# An antibody against a single-stranded DNA-binding protein

The target was a single-stranded DNA-binding protein from Bacteroidota. Its site comprised a protruding loop, the strands on either side of it, and an adjoining strand surface with basic and aromatic side chains.

Target sequence: MEVNSRKKKNMKTNHVLLIGYVGKELEIKETENSCKRVSIRMATHYLQKNEIGEKKFNTVWHDIVAWNEKAEYAERSFVKGSKIMVDGSIEYRKYLDRSGHTRYIVQIKAHSLINLDR

Starting antibody Fv: VH: EVQLVESGGGLVKPGGSLRLSCAASGFTLSDYAINWVRQAPGKGLEWVGRIVSKKYGGPTDYAAPVKGRFTISRDDSKNTLYLQMNSLKSEDTAVYYCTTLLVDDPYFGYEAYWGQGTLVTVSS VL: QSVLTQPPSVSGAPGQRVTISCTGSSSDDDDDNDVYWYQQLPGTAPKLIIYGDDGRPSGVPDRFSASKSGPSASLAITGLQAEDEADYYCQSIDFGEKVRLVFGTGTKVTVL

The predicted pose of the binder on its target:
């Protein structure tokens, strides 16, 4: 039958969509000969009532990683305070650093990034 | 230039003991986790054990076949790692490598340094 | 607990693509741990060629690539060259109560 126009690669089982603000300068790392990574610290906000009924903004921080072409786009397009949209997947990574210490990280791998400020 | 150089290999009888050395140059050994990996003649790689960096107190981990018989230690003044091997068995016959093995950052910190290896033969 | 199983050998003609599988031994070992790949040329110490599932150290040609899907990892060599004839090992980390590093059984790549 026909071409899979969307391919189901972006499955609903691990799909994150965030709209929010870049909270600090991007962290950019590049190896010789091609691999580029940008780390984005992103804030999202929501309203919540406290015990006495007052509304308060709460901030949730997210760690976004973008690779290669997406890293280059972020580097060109995002600054602290930029309003952005991120479409990605959540990753859980466990590894040994050079000291031999176990590290646990939770991050969102960007599949799509958009600067909403233009 | 970063180097790891193993020494101390040789022929030893079953039940004997031997101490291997791994001398590091070009970096401070105690800042890294260092692994021992062995390879029996004509066989695959086998992890033996490791020592964690001094920053985290230098704990050690060992593979089951050597636990209780092998001890990894470090002499920071000589920038040298040791593998003390006791109660040696014929199945311990192998080339022994010291190596950083793992990278500092799984995305970018990926330089793994290996020594040339030193042969230990356990034979009657 | 764990054995990483690789095919004993694979072969290909120059310019072809070969793949090497690496599969975990335990059905209960469901951690999504990174897989590392090493190349060992005859008579030499191993060299790291893939880290973090798909990263390449400096100096490793881009014809080496790797992927992972669940408990299964794969190394691909495209544009096979005579210099690629070597033994290849996958390696993972068992993060249980004590840390343990695990090598695969090894695969000999032959260039025809």
């Amino acid at each position: 039958m026909e071409v899979n126009s969307r391919k189901k690669k972006n499955m609903k089982t691990n799909h994150v969509l965030l709209i929010g603000y870049v909270g600090k300068e991007l962290e950019i790392k590049e190896t010789e000969n091609s691999c580029k990574r940008v780390s984005i610290r992103m804030a999202t906000h929501y309203l919540q009532k406290n015990e006495i009924g007052e509304k308060k903004f709460n901030t949730v921080w997210h760690d976004i990683v973008a690779w290669n072409e997406k890293a280059e786009y972020a580097e060109r397009s995002f600054v602290k305070g930029s309003k952005i949209m991120v479409d990605g997947s959540i990753e859980y990574r466990k590894y040994l650093d050079r000291s031999g210490h176990t590290r646990y990280i939770v991050q969102i791998k960007a599949h799509s990034l958009i600067n909403l400020d233009r | 230039e970063v180097q790891l150089v193993e020494s101390g290999g040789g022929l030893v009888k079953p039940g004997g003991s031997l101490r291997l050395s791994c001398a590091a140059s070009g970096f401070t050994l105690s800042d890294y986790a260092i692994n021992w990996v062995r390879q029996a003649p004509g066989k695959g790689l086998e992890w033996v054990g490791r020592i964690v960096s001094k920053k985290y107190g230098g704990p050690t981990d060992y593979a089951a076949p050597v636990k209780g018989r092998f001890t990894i230690s470090r002499d920071d003044s000589k920038n040298t790692l040791y593998l003390q091997m006791n109660s040696l068995k014929s199945e311990d016959t192998a080339v022994y490598y010291c190596t950083t093995l793992l990278v500092d950052d799984p995305y970018f910190g990926y330089e793994a340094y290996w020594g040339q290896g030193t042969l230990v033969t356990v034979s009657s | 607990q764990s054995v990483l199983t690789q095919p004993p050998s694979v072969s290909g003609a120059p310019g072809q693509r070969v793949t090497i599988s690496c599969t975990g031994s335990s059905s209960d070992d469901d951690d999504d741990n990174d897989v590392y790949w090493y190349q060992q040329l005859p008579g030499t110490a191993p060299k790291l060629i893939i880290y973090g599932d798909d990263g390449r150290p400096s100096g490793v040609p881009d014809r080496f690539s790797a992927s992972k899907s669940g408990p299964s990892a794969s190394l691909a060599i495209t544009g096979l060259q005579a210099e690629d004839e070597a033994d290849y090992y996958c390696q993972s980390i068992d993060f249980g109560e004590k840390v343990r590093l695990v090598f695969g059984t090894g695969t000999k790549v032959t260039v025809l």

Antibody residues are marked HC (heavy chain) or LC (light chain), unmarked residues belong to the target, and numbering is sequential along each chain. All structures and outcomes were predicted computationally, and none was tested by experiment.

In the starting model, CDR-H1 and CDR-H2 held the target loop around Arg98, Ser99 and Gly100. CDR-H3 reached across the strands toward Arg37 and Trp67, while the light chain met the stretch from Arg93 to Leu96.

## The loop and its flanking strands

The first variant combined HC S53Y, LC G52D and LC F95Y, and was predicted to bind worse than the starting design. HC Ser53 had hydrogen-bonded to Ser99, where a tyrosine may have been too bulky, and LC Phe95 had rested against Lys94, Tyr95, Leu96 and Thr102. The variant could not be placed reliably on the target, so its new contacts were unknown.

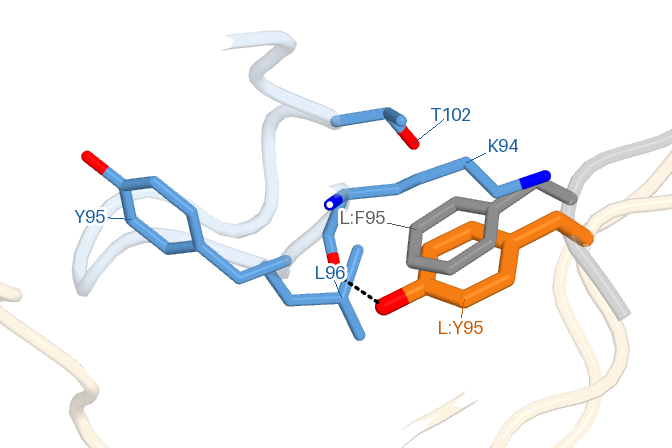
LC F95Y beside Lys94, Tyr95, Leu96 and Thr102, with the old side chain gray, the new one orange and target residues blue. These views use one predicted model apiece and draw its polar contacts as dashes; the description keeps to bonds found in a majority of the models.

With HC A33G, HC E111Y and LC D34P, predicted binding was far worse, and no dependable pose emerged. LC Asp34 had formed a salt bridge with Arg93, which an uncharged proline could not preserve. HC Ala33 had bonded to Arg98 backbone to backbone, and HC Glu111 had lacked a steady target contact, but their replacements may also have contributed.

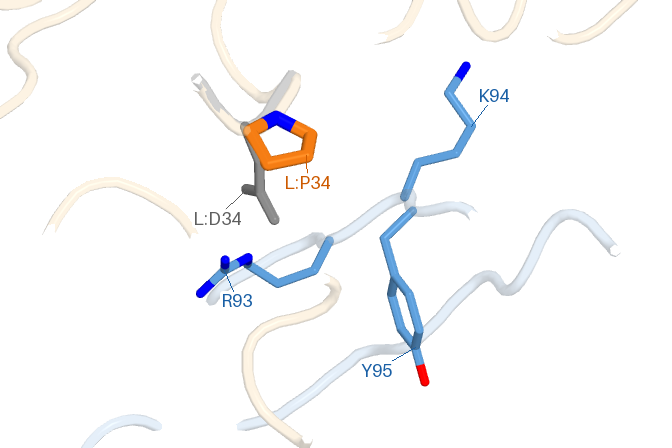
LC D34P near Arg93, Lys94 and Tyr95, with the variant laid onto the earlier design's pose.

A variant carrying HC D105Q, LC F95Q and LC L101Y was predicted to bind worse, leaving the starting design as the incumbent. The glutamines removed the charge that paired HC Asp105 with Lys29 and Arg37, and the packing ring of LC Phe95. LC Leu101 had only grazed Leu96. With the new arrangement uncertain, the loss could not be apportioned.

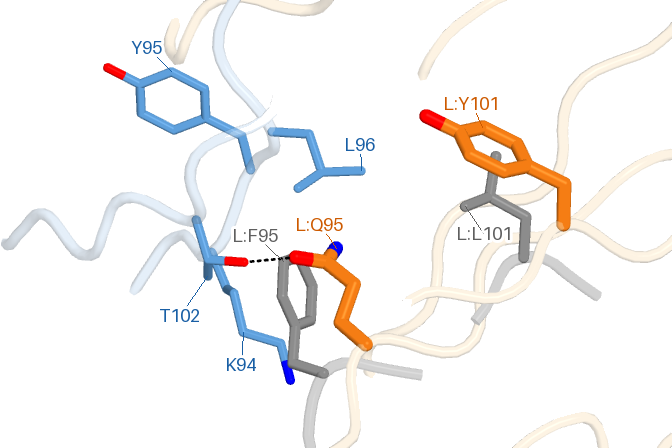
LC F95Q and LC L101Y beside Lys94, Tyr95, Leu96 and Thr102.

The single replacement HC V103S was predicted to bind better and became the incumbent. Valine and serine alike barely reached Arg98, so direct contact did not explain the gain. Elsewhere, the backbone of LC Gly52 gained a hydrogen bond to Arg93, while HC Leu102 lost its packing against Leu96 and HC Tyr107 against Arg37. The smaller, unbranched serine may have let CDR-H3 settle differently.

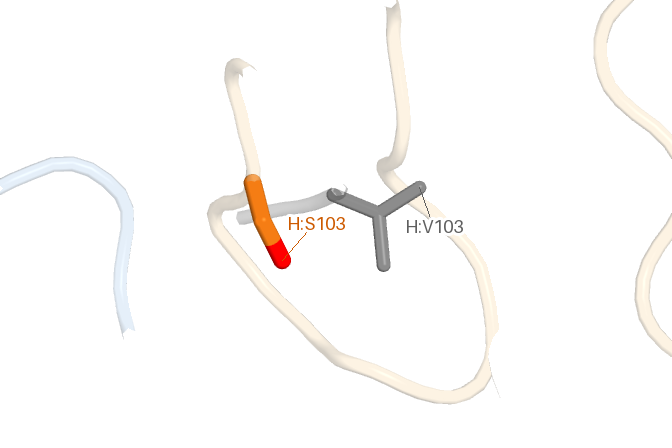
HC V103S, with no target residue near enough to be drawn.

## Around Arg98

Together, HC Y32E, HC A33G and HC V52L gave a variant predicted to bind better, and all three were carried forward. HC Tyr32 had leaned against Arg98, whereas HC Glu32 formed a salt bridge with it. HC Gly33 kept the backbone hydrogen bond to Arg98, and HC Leu52 covered Gly100 as the valine had. Charge pairing was a plausible source of the gain, although no variant isolated it.

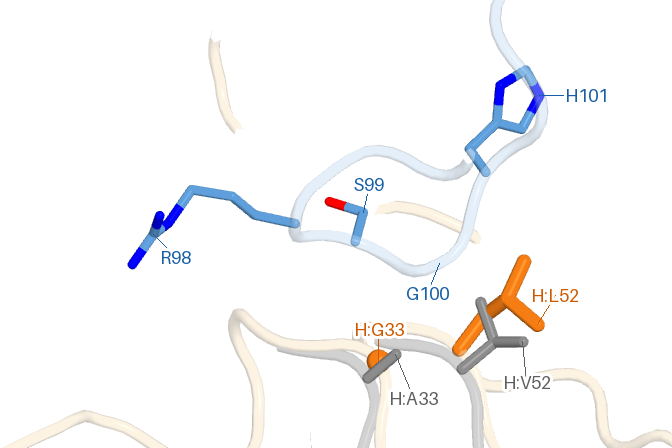
HC A33G and HC V52L beside Arg98, Ser99, Gly100 and His101.

The combination of HC R50Q, HC S53R and LC F95V was predicted to bind far worse than this incumbent. HC Arg50 had hydrogen-bonded to the backbone of Gly100, and HC Ser53 had fitted closely against Ser99. Glutamine may have been too short, arginine too large and valine a poor substitute for the ring of LC Phe95, but there was no trustworthy pose to check these ideas against.

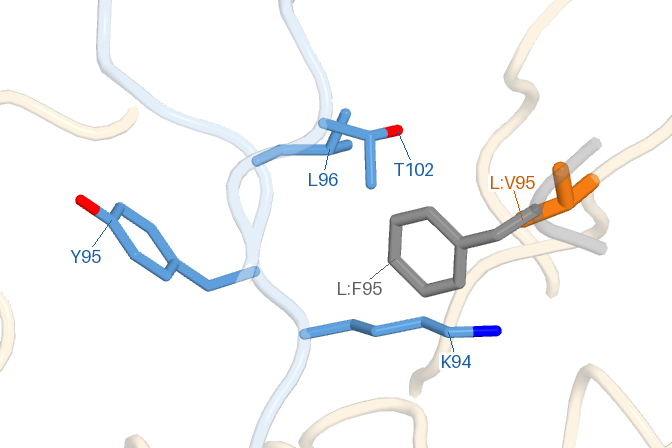
LC F95V beside Lys94, Tyr95, Leu96 and Thr102.

Pairing HC G33Y with LC I93E made predicted binding far worse and left the complex poorly defined. The backbone of HC Gly33 had bonded directly to that of Arg98, perhaps leaving little room for a ring. LC Ile93 had made a hydrophobic contact with Leu96, where a carboxylate would probably be costly to bury.

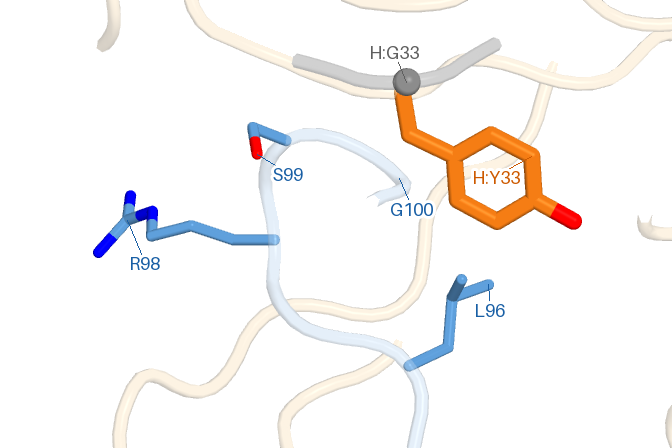
HC G33Y beside Leu96, Arg98, Ser99 and Gly100.

The variant with HC L102P, HC Y107H and LC F95L was also predicted to bind far worse. In the incumbent, HC Leu102 lay against Arg98, and HC Tyr107 contacted Trp67 and Arg93 while hydrogen-bonding to Gln107. Proline could have distorted CDR-H3, and histidine and leucine offered less surface than the rings they replaced. The new contacts could not be assigned with confidence.

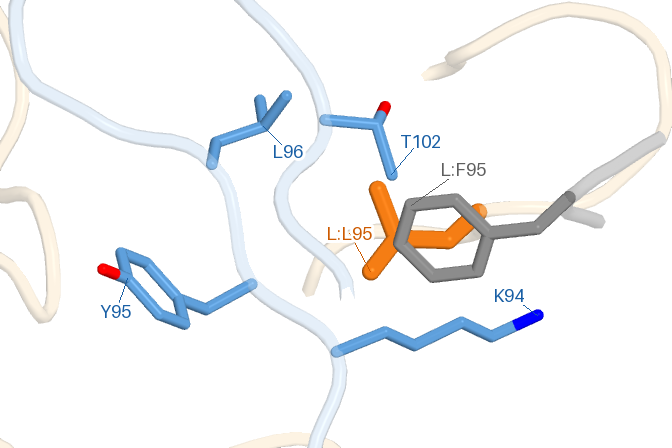
LC F95L beside Lys94, Tyr95, Leu96 and Thr102.

On its own, HC E111V was predicted to bind far worse. Although HC Glu111 had made no steady target contact in the starting design, it formed a salt bridge with Arg98 in this incumbent. Valine could not supply that charge, a likely reason for the decline, though the variant gave no reliable pose and a change in CDR-H3 shape remained possible.

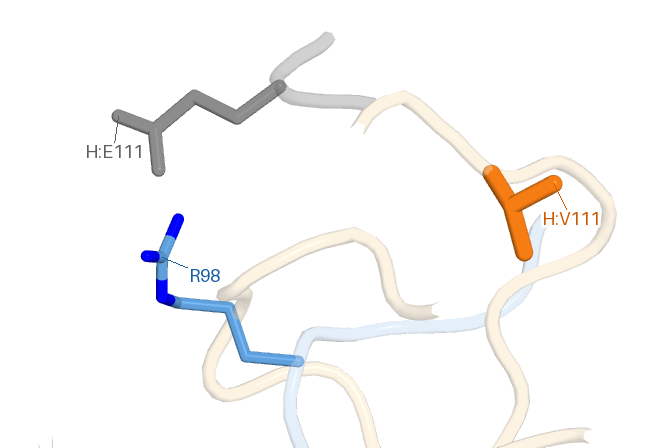
HC E111V near Arg98, with the variant laid onto the earlier design's pose.

With HC L101F and HC L102Y, the antibody was predicted to bind better, and both replacements entered the incumbent. HC Tyr102 retained the leucine's packing against Arg98, extended it to Asp97 and added a hydrogen bond to Arg98. HC Phe101 only brushed Leu96, where its predecessor had made no steady contact.

Nearby, HC Ser103 gained a backbone hydrogen bond with Leu96, and HC Glu32 gained packing against Arg98 as HC Asp104 lost it. A ring bearing a hydroxyl seemed well suited to the flat, polar end of an arginine, but either replacement could have contributed.

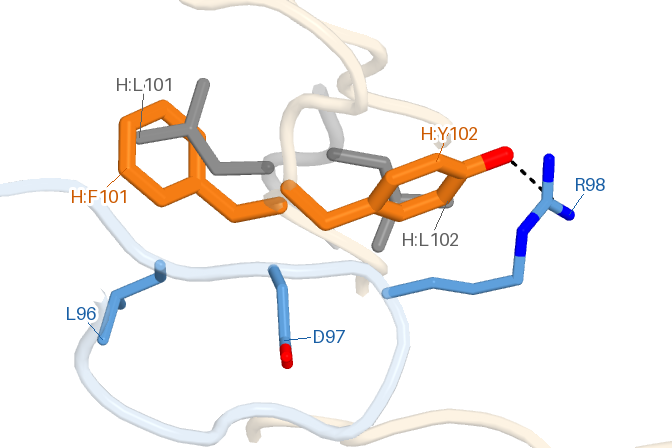
HC L102Y and HC L101F beside Leu96, Asp97 and Arg98.

## Charged residues across the site

A variant bearing HC D105E, HC F108E and LC F95Q was predicted to bind far worse, and its placement was uncertain. HC Phe108 had spread over Lys29, Thr31, Arg37 and Trp67, beside the salt bridges of HC Asp105. Extra negative charge near this basic patch apparently did not offset lengthening the acid and removing a packing ring from each chain.

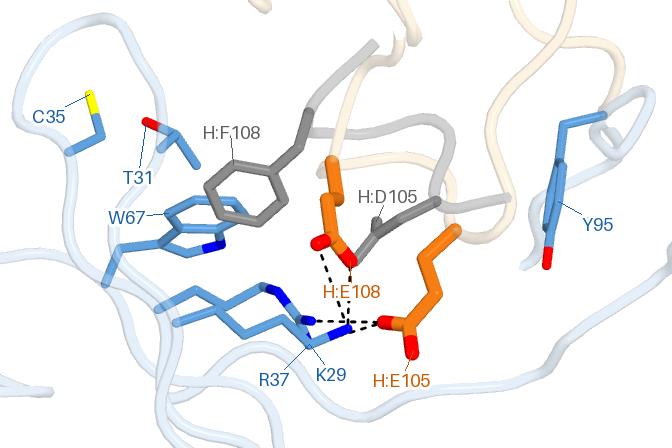
HC F108E and HC D105E among Lys29, Thr31, Cys35, Arg37, Trp67 and Tyr95.

Predicted binding was worse after HC D31Q, HC S103A and HC D104W. HC Trp104 gave up the aspartate's salt bridge with Arg98 and made only glancing contact with Lys29, while LC Gly52 lost its bond to Arg93. HC Ala103 kept the backbone bond with Leu96 and added packing against Tyr95, and HC Gln31 stayed peripheral. The lost polar contacts probably outweighed the gains, which included a bond from the HC Pro106 backbone to Arg93.

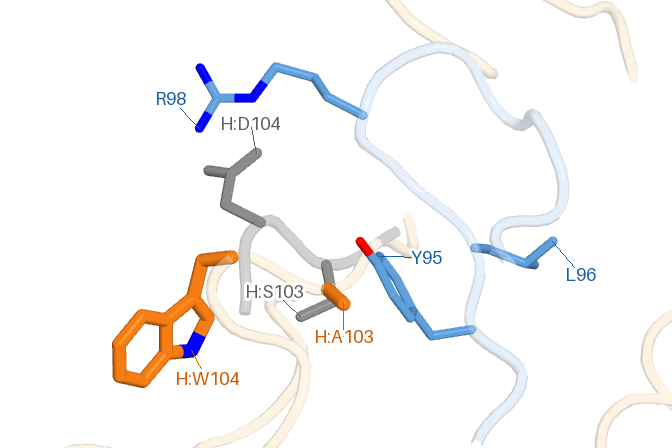
HC S103A and HC D104W beside Tyr95, Leu96 and Arg98.

The replacements HC D104I, LC G52R and LC F95S yielded a variant predicted to bind far worse. HC Ile104 could not form the salt bridge with Arg98, and LC Ser95 kept almost none of the ring's packing. LC Arg52 put a positive charge close to Arg93, which lost its salt bridge with LC Asp34. HC Arg50 also released Gly100. A new hydrogen bond from LC Asn33 to Lys94 was apparently too little to compensate.

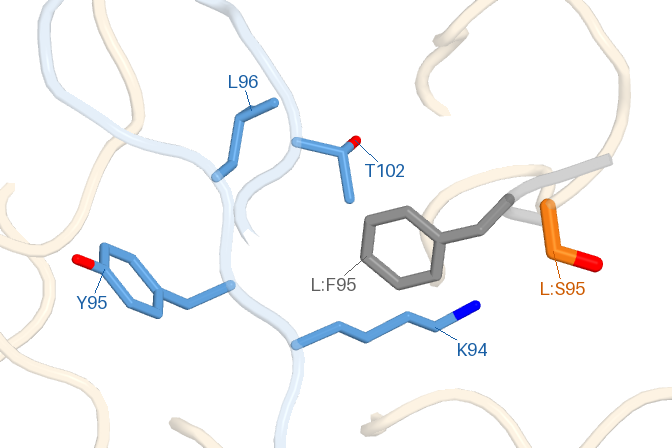
LC F95S beside Lys94, Tyr95, Leu96 and Thr102.

HC K55R with LC N33D was predicted to bind about as well as the incumbent, which was retained. HC Lys55 had sat near the like charge of Arg103, whereas the arginine merely skimmed Ser99. LC Asn33 had grazed Lys94, and the aspartate found no steady partner. Both positions seemed peripheral, with neither new side chain forming a firm interaction.

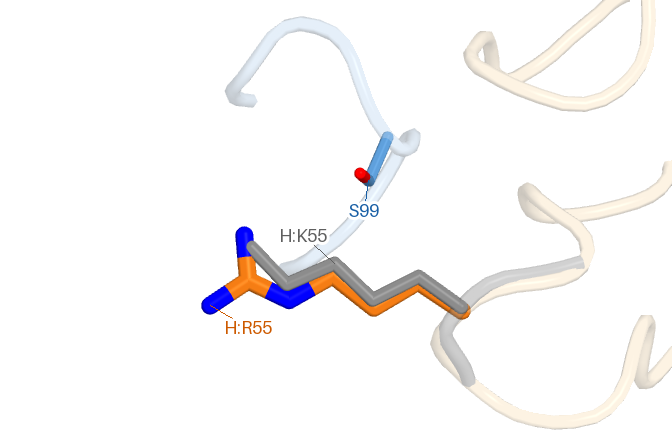
HC K55R beside Ser99.

## The strand surface at Trp67 and Arg93

HC Y107M alone was predicted to bind worse. Methionine preserved the packing against Trp67 and Arg93 but lost the hydrogen bond to Gln107. The bond from LC Gly52 to Arg93 also disappeared, although HC Tyr110 gained contact with Tyr95. Hydrophobic bulk alone thus appeared insufficient here, suggesting a role for the tyrosine's hydroxyl and rigid ring.

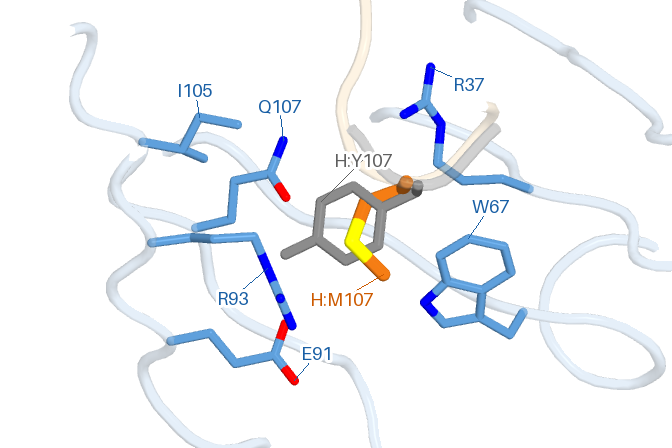
HC Y107M among Arg37, Trp67, Glu91, Arg93, Ile105 and Gln107.

Combining HC E32H and HC F108G led to worse predicted binding. HC His32 still lay against Arg98 but made no salt bridge, and HC Gly108 vacated the surface around Arg37 and Trp67. CDR-H3 adjusted, with HC Tyr107 reaching Arg37 and Val65, while the hydrogen bonds from HC Tyr102 to Arg98 and LC Gly52 to Arg93 were lost. The missing charge, the missing ring or both could have been responsible.

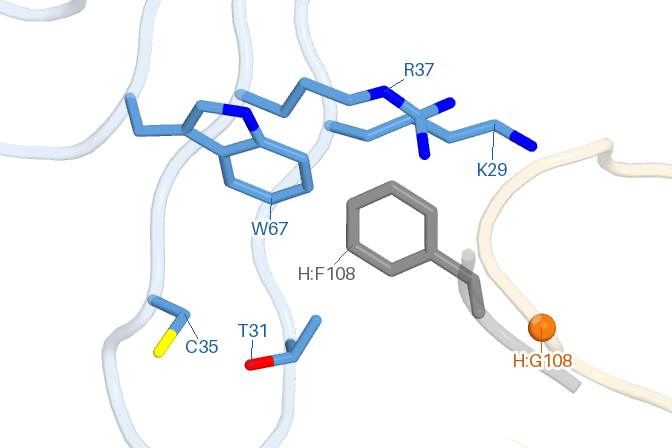
HC F108G among Lys29, Thr31, Cys35, Arg37 and Trp67.

The variant with LC G52N was predicted to bind worse. The glycine's backbone hydrogen bond to Arg93 gave way to a faint contact, and HC Pro106 lost its packing against Ile105. Aspartate and arginine at this position had also appeared in poorer variants, albeit with other replacements, so a side chain here may have hindered the close approach of Arg93.

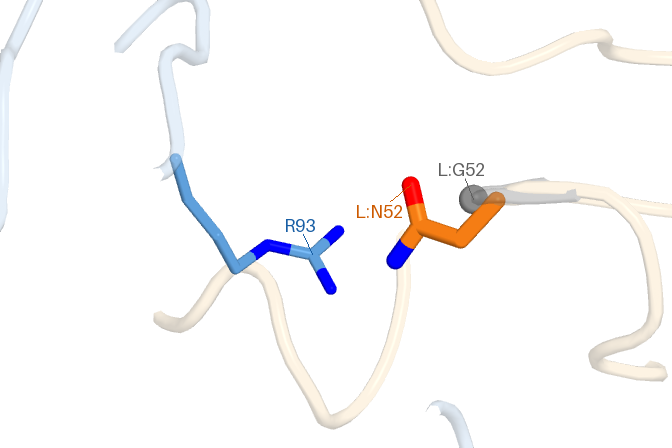
LC G52N beside Arg93.

## The interface as a whole

The best design carried HC Y32E, A33G, V52L, L101F, L102Y and V103S, with the light chain unchanged. It was predicted to bind far better than the starting design, and its interface was modelled with moderate confidence.

Final design: VH: EVQLVESGGGLVKPGGSLRLSCAASGFTLSDEGINWVRQAPGKGLEWVGRILSKKYGGPTDYAAPVKGRFTISRDDSKNTLYLQMNSLKSEDTAVYYCTTFYSDDPYFGYEAYWGQGTLVTVSS VL: QSVLTQPPSVSGAPGQRVTISCTGSSSDDDDDNDVYWYQQLPGTAPKLIIYGDDGRPSGVPDRFSASKSGPSASLAITGLQAEDEADYYCQSIDFGEKVRLVFGTGTKVTVL

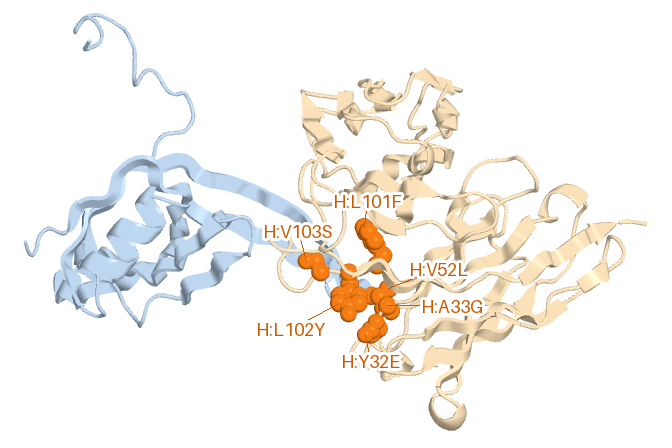
The whole final complex, with the target pale blue, the binder pale orange and side chains that differ from the start as orange spheres.

The predictions favored a binder that surrounded Arg98 with acids at HC 32 and HC 104 and a tyrosine at HC 102. They also favored keeping HC Glu111, although its salt bridge was not evident in the final model. Other basic residues were matched in the same way, Lys29 and Arg37 by HC Asp105 and Arg93 by LC Asp34.

Along the strands, the predictions favored aromatic side chains, with HC Tyr107 combining packing and a hydrogen bond, HC Phe108 covering the patch by Trp67, and LC Phe95 joining the hydrophobic LC Ile93 around Leu96. Small residues were preferred where the antibody backbone bonded to the target, at HC 33, HC 53, HC 103 and LC 52. Single replacements supported the preferences at HC 103, HC 107, HC 111 and LC 52, while the rest were inferred from combined changes and contacts.

On this computed evidence, the changes to avoid were neutralizing the paired acids, stripping rings from the strand contacts, crowding the backbone hydrogen bonds, and placing a positive charge beside Arg93 or a negative one against Leu96.